Antibody variants against an archaeal hydrogenase maturation protease

A lysine on a target helix sits where the heavy-chain loops of our starting antibody converge. The target is a hydrogenase maturation protease from Archaea, possibly a single domain of it, and the binder is an antibody Fv. Every structure and effect on binding here comes from computation, not experiment.

Target: MKRLVLGVGNPIGTDDGVGIHVARELKKLDLPGVEVEELPASGLELLDMVVGYDKVIIVDAIKTRGGNPGDFYTLTEDDFVRSVHGASPHGINIPTALAMGRRIVPEQMPRELIFVAVEVEDIENVSDKMTPKVAKAVPRIVEFVEERLKSS

Starting design: VH: QVQLQQSGPRLVRPSQTLSLTCAISGDSVSDGDLSWSWIRQSPSRGLEWLGRTRYYKEWKNDYAVSVKSRITVNPDTSRNQFTLQLNSVTPEDTALYYCARGGSGAEPAAFLYWGQGTLVTVSS VL: QSALTQPASVSGSPGQSITISCTGTSSDGSIYLGISWYQQHPDKAPKVLLYDVRSRPSGVSSRFSGSKSGNTASLTISGLQAEDQADYHCSSRLSDDTFVFGGGTKLTVL

The predicted pose of the binder on its target:
């Protein structure tokens, strides 16, 4: 079983780096049979990254009205377009890219996709440090992702 | 050690306001990773979450739809406590009332600490 | 309208394993964001057993385990003991920052 964790975001975009920081913490664990990658963009680039894996976990920031910074949860594939990087500026979003992959190379698409969204506070300022509340949540997010990697 | 100590009257007349207090020790009511809820229990409705208050940069309250027009949950940072006010009560508000600690982000959302409960009867 | 449905009662003999289900429905677009489980003995406040589906707080026996498949969460009690006789409640946080409880399940240990 080939497993991928894909941290999406901008490591110098304050909380927009949360997917990247989760990926970096998971890399430190050196989990057997798990590849961990960082992706600054989405859309068709995401499709290239996920083909050939059986299980994929994607981690991105989300900013919702009234959201509690540092909270995290899973989203359906269709709802993941609401995450910060769930859609491309050119109109190709994650659900569309995955639908294309299933149509073109169905046997290479992962059988299990888990979308993890992390509520964030500041994605506008330039910083390699997340806000305190989001940064504090990273260990729990890493544990959540690690537990989901074990389930199959 | 975290403890939640409840106080308040046990008998309230219909149309009046039910008021309860939950005193906190071992934590701060203004801790940005915590939230402070009121939950009630009755034979007909079981456990029913009523509302919460929490602080992060500002106070935010969330209330169950069933009581939203009548409920207020207020923090008191000087006394390290929070209160429930439920206006215009009827006998159907008779229940065992609990306060409870929840969390956000770094702390789980689940209710890890509970007060002992206060049985409130709404009767003439 | 969001609701959590539990069986009204379950029973088992000492040493057996039992499972209590908690099934969510949503008619208003709310999303269940996780499941927690509480044990309640008579005249006592509820006590958390599990949070985030399967995480156990310090001091909770490993005999209590949790799982979730689709909209159904399960609490499993292995090696059933007489002191496990209690009411069991599930709960979830919704996407609108409100919470819901299941109707509760009375466990009888035969």

Binder residues carry HC or LC for the heavy or light chain, while unprefixed residues, such as that lysine, K133, belong to the target. Numbering runs sequentially along each chain rather than following an antibody scheme. Each variant is built on the current lead and compared with it.

1. Q: Should HC G32D go into the affinity-maturation round? A: Yes, it is predicted to boost binding. The position keeps its backbone hydrogen bond to K133 and adds a salt bridge to K136, while HC D33 gains one to K133. Extra negative charge seems to suit these helical lysines. This variant becomes the current lead.

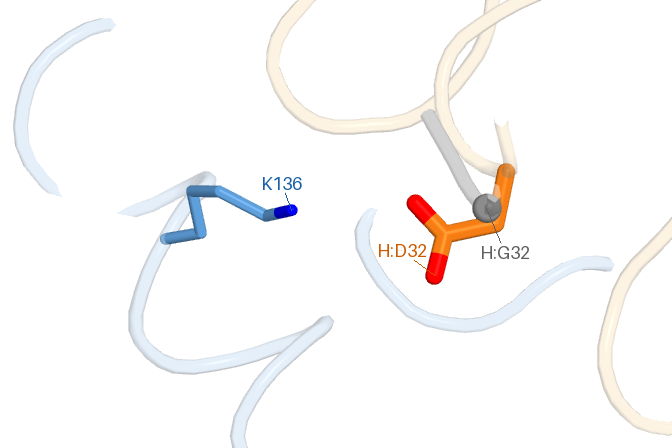
HC G32D beside K136, with the old residue in gray, the new in orange and the target's in blue. Each close-up shows one of several predicted models, with close polar atoms joined by dashes; a bond that most other predictions lack is treated as absent in the text.

2. Q: What does HC D33Q do to affinity? A: Predicted affinity falls sharply. The aspartate forms salt bridges with K133 and K136, whereas neutral glutamine only grazes them, and HC D32 loses its bridge too. Polarity without charge is apparently not enough here.

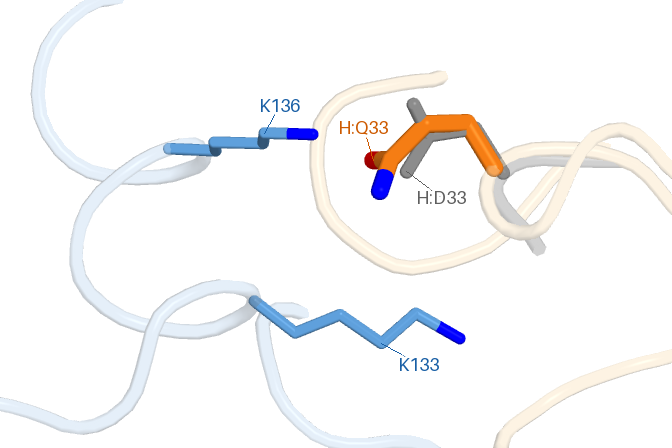
HC D33Q with K133 and K136.

3. Q: Is the HC Y56D variant a stronger binder? A: No, it is modelled as far weaker. Tyrosine rests against P69, E121 and K133 and hydrogen-bonds to E121. Aspartate trades all that for a salt bridge to K133, while HC D33 loses its own. The ring's fit probably matters more than another acid.

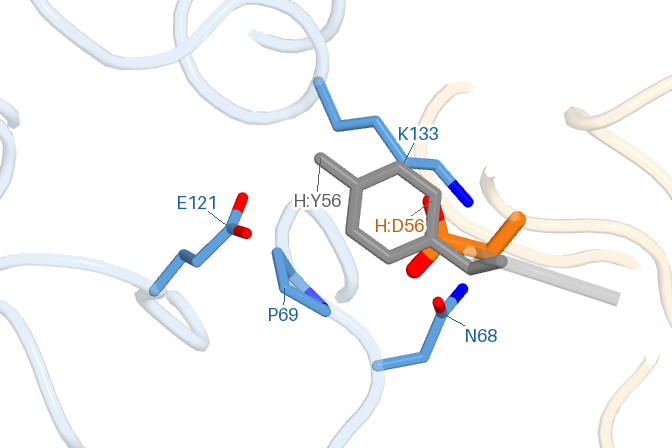
HC Y56D amid N68, P69, E121 and K133.

4. Q: Should we carry LC D97G forward? A: Yes, computed binding improves. The aspartate hardly reaches G66, but glycine makes a backbone-to-backbone hydrogen bond with R65. The pose shifts: HC R52 and HC R54 engage G66, while HC D32 and HC D33 lose their bridges to K136. Removing the side chain may let the loops approach more closely. This is now the current lead.

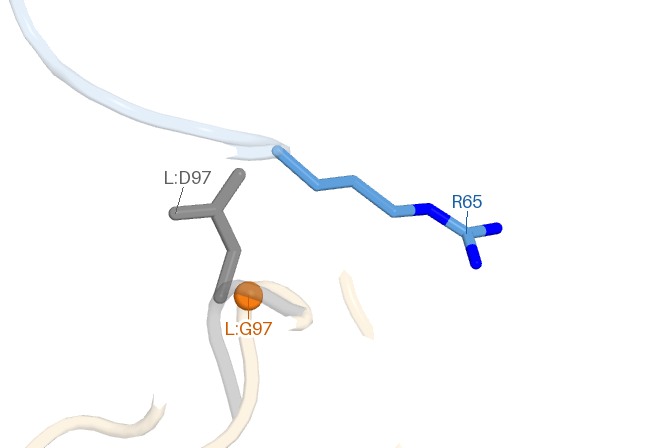
LC D97G near R65, with the old binder laid onto the new pose.

5. Q: How does HC R54Y with LC R54D/P57L affect affinity? A: It decreases in the prediction. HC R54 gives up its packing against G66. LC R54 lies against R148 despite their like charges and hydrogen-bonds to S151, whereas aspartate scarcely meets R148. LC position 57 has no stable contact either way. Lost packing may explain the drop, but we cannot blame any single swap.

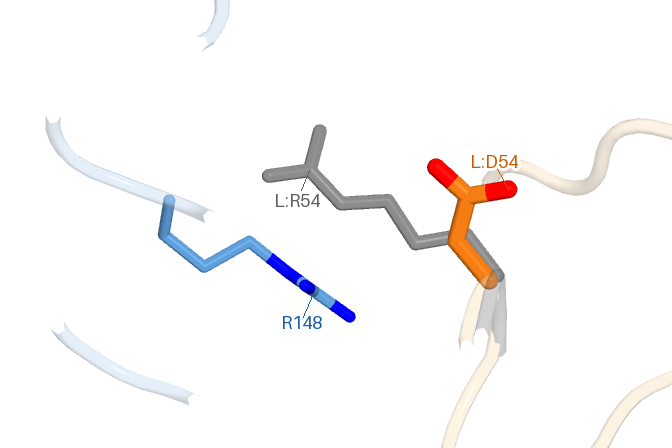
LC R54D near R148, with the old binder laid onto the new pose.

6. Q: Does HC R52P make a stronger binder? A: No, it is expected to bind about as well. The arginine's hydrogen bond to the G66 backbone disappears, along with some other contacts. New links from HC D62 to R65 and from LC R93 to Y73 may compensate. We keep the current lead.

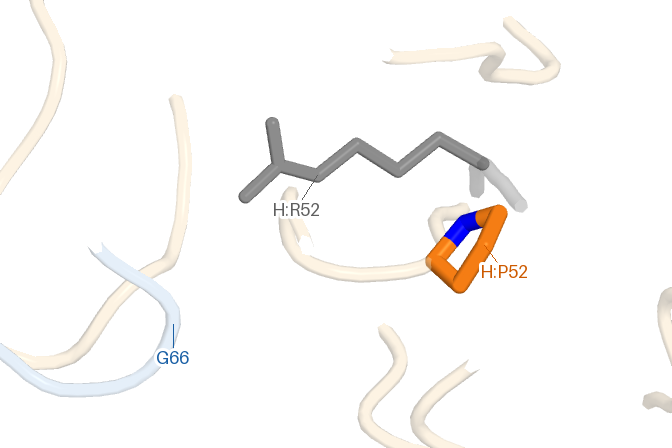
HC R52P beside G66.

7. Q: Does HC S104K belong in the maturation round? A: It is optional, since predicted binding is essentially unaffected. Serine only brushes N68, D71 and R140, and lysine finds no salt bridge with D71. Gains and losses elsewhere seem to cancel, and the swap is left out.

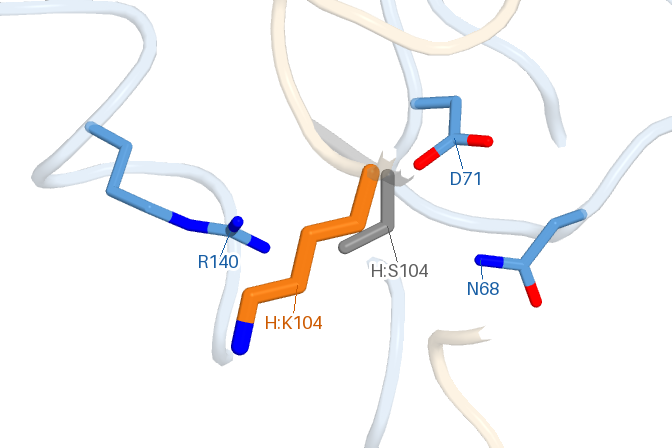
HC S104K with N68, D71 and R140.

8. Q: What happens to affinity with HC D32N/D33L/G105E? A: It is predicted to drop steeply. The variant cannot be placed reliably, so we have no new contacts to read. The swaps remove the acids near K133 and add a side chain where glycine's backbone bonds to D71 and F72. Either change could hurt, and this variant does not separate them.

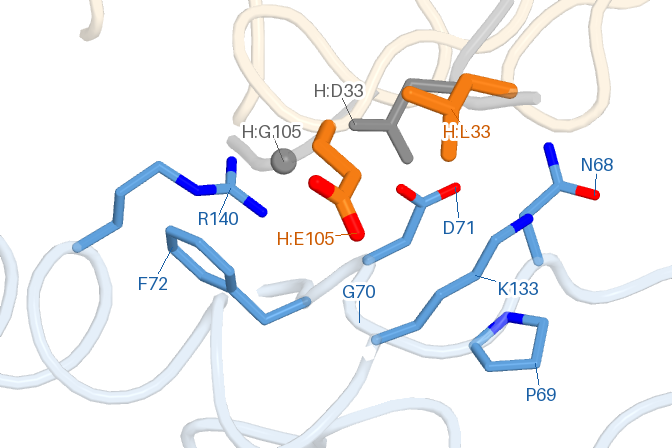
HC G105E/D33L with target residues including N68, D71, F72 and K133.

9. Q: Is HC A106P/E107Q/P108S a stronger binder? A: Yes, it is modelled as stronger. HC P106 lies against F72 as alanine does, HC position 107 still makes no lasting contact, and HC S108 keeps the packing against D71 but not Y73. Elsewhere, alongside some losses, HC D32 gains bonds to N68 and K133, and HC S104 to R140. The loop may settle better, though no swap alone earns the credit. All three enter the current lead.

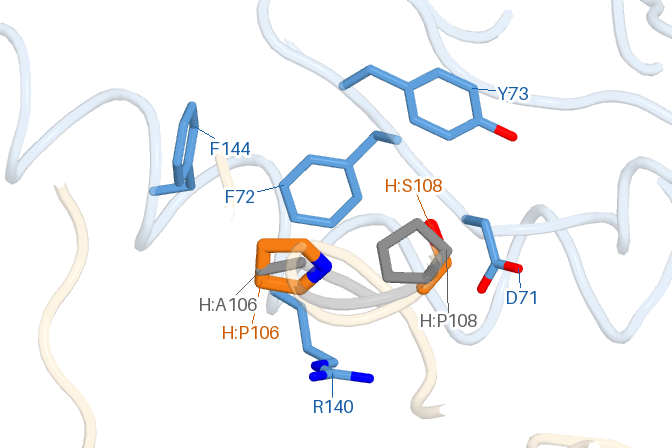
HC A106P/P108S with D71, F72, Y73, R140 and F144.

10. Q: Should we adopt HC G105L? A: No, it is predicted to undermine binding severely. Glycine's backbone hydrogen-bonds to D71 and F72 on a target strand, and leucine loses those bonds. There is probably no room for a large side chain where the backbones meet.

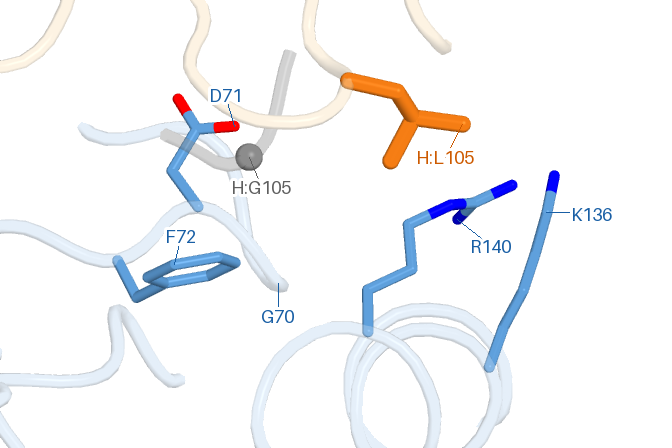
HC G105L with G70, D71, F72, K136 and R140.

11. Q: How does affinity respond to HC P106V? A: There is no discernible computed effect. Valine keeps the contact with F72 and also reaches F144, while HC S104 loses its bond to R140. This aromatic patch seems to accept either compact nonpolar residue. Proline stays.

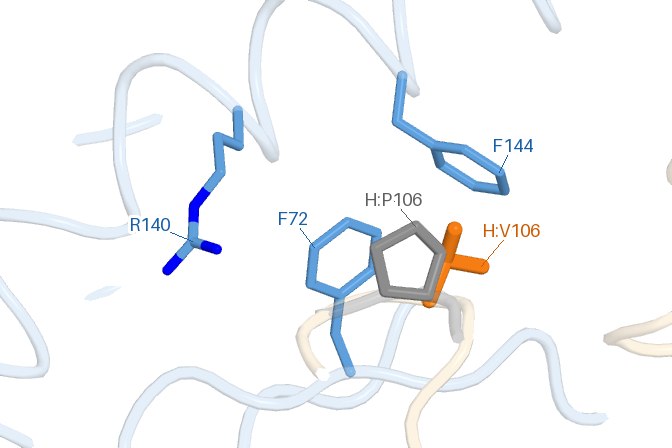
HC P106V beside F72, R140 and F144.

12. Q: Does the LC D96W variant bind more tightly? A: No, it is expected to be much weaker. The aspartate only skims R65, and the variant yields no dependable pose, so contacts do not explain the loss. Perhaps the bulky ring disturbs this loop's approach.

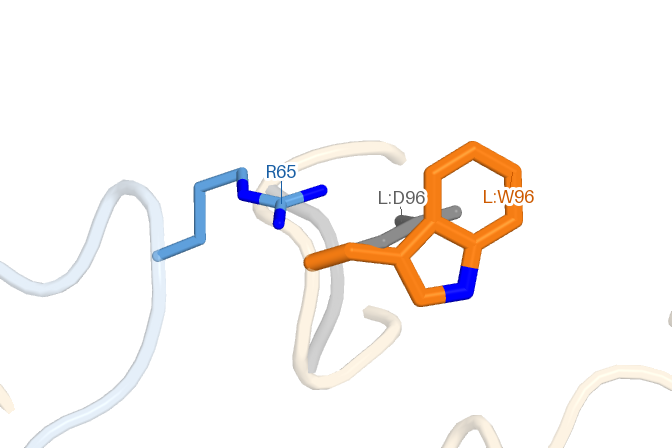
LC D96W near R65, with the variant laid onto the earlier design's pose.

13. Q: Should LC S30W/R54W/R93L go forward? A: No, modelled binding weakens. LC position 30 remains marginal, and LC W54 lies against T74, I114 and R148 but lacks the bond to S151. LC R93 hydrogen-bonds to T64, Y73 and the R65 backbone and forms a salt bridge with E119, while leucine merely leans on Y73. Losing that network is a plausible cause, though it is not isolated here.

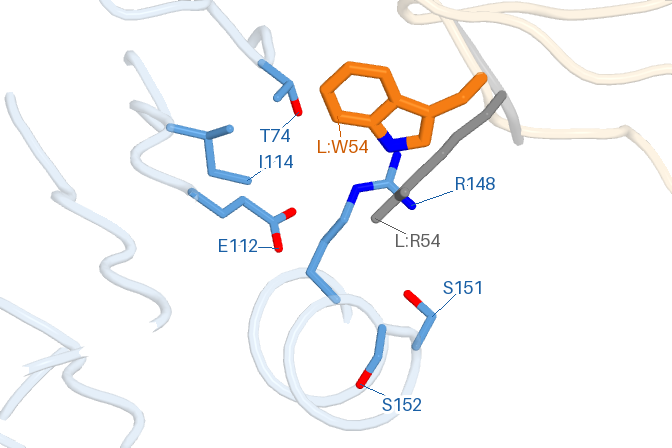
LC R54W with target residues including T74, I114, R148 and S151.

14. Q: What is the effect of LC D96Q on affinity? A: Predicted affinity is about the same. Glutamine, like aspartate, makes only glancing contact with R65, although LC G97 loses its backbone bond there. The charge appears dispensable, which suggests that tryptophan's problem is bulk or shape. The current lead stands.

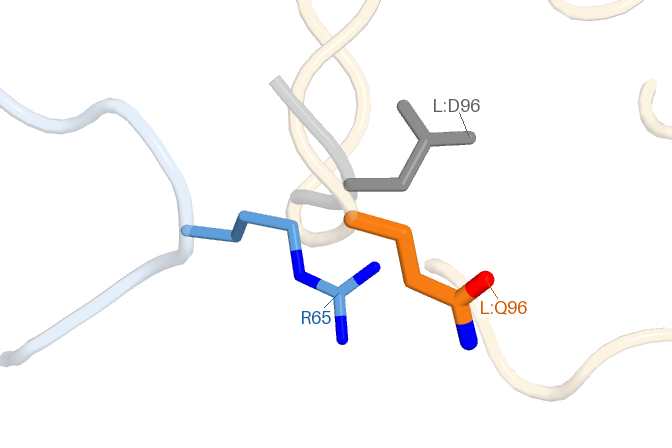
LC D96Q near R65.

15. Q: Is LC R93P a stronger binder? A: No, it is computed to be far weaker. Proline keeps none of the arginine's links to T64, R65, Y73 and E119, and even HC G105 loses its bond to F72. As with leucine, the polar network is gone, and proline may also distort the loop.

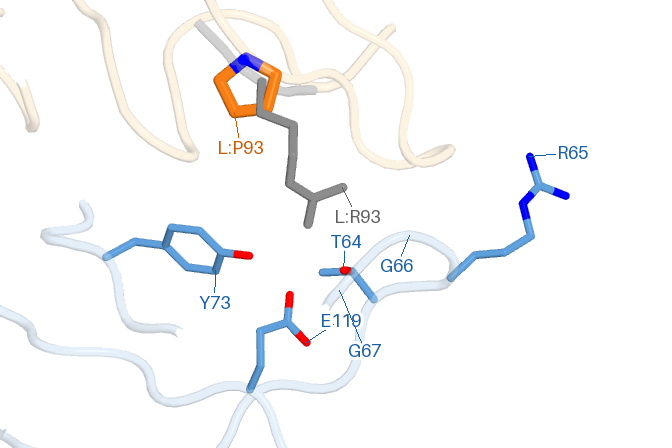
LC R93P with T64, R65, G66, G67, Y73 and E119.

The best design overall carries HC G32D/A106P/E107Q/P108S and LC D97G, and its predicted binding is far better than that of the start.

Final design: VH: QVQLQQSGPRLVRPSQTLSLTCAISGDSVSDDDLSWSWIRQSPSRGLEWLGRTRYYKEWKNDYAVSVKSRITVNPDTSRNQFTLQLNSVTPEDTALYYCARGGSGPQSAAFLYWGQGTLVTVSS VL: QSALTQPASVSGSPGQSITISCTGTSSDGSIYLGISWYQQHPDKAPKVLLYDVRSRPSGVSSRFSGSKSGNTASLTISGLQAEDQADYHCSSRLSDGTFVFGGGTKLTVL

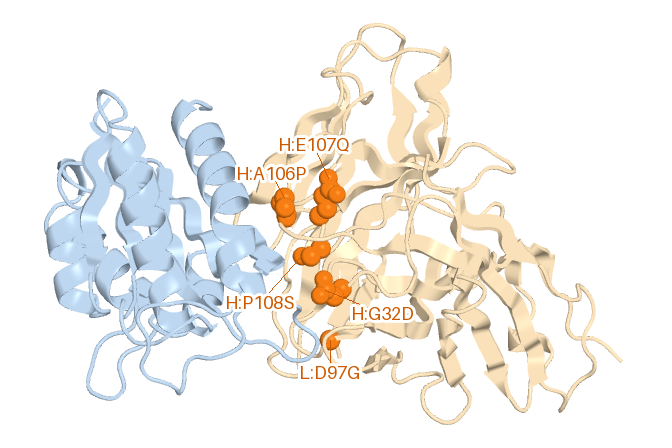
The final complex, with the target in pale blue, the binder in pale orange and side chains that differ from the start as orange spheres.

So what does this target want from a binder? The predictions favor acids at HC positions 32 and 33, facing K133 and K136, and a tyrosine at HC 56 against P69 and E121. They favor an arginine at LC 93 that ties together T64, R65, Y73 and E119. Glycine is preferred where backbones meet, at HC 105 against F72 and at LC 97 against R65, and a compact nonpolar residue suits HC 106 beside F72. They argue against neutralizing HC D33, trading the HC Y56 ring for an acid, stripping LC R93 of its polar side chain, or adding bulk at HC 105 or a large ring at LC 96.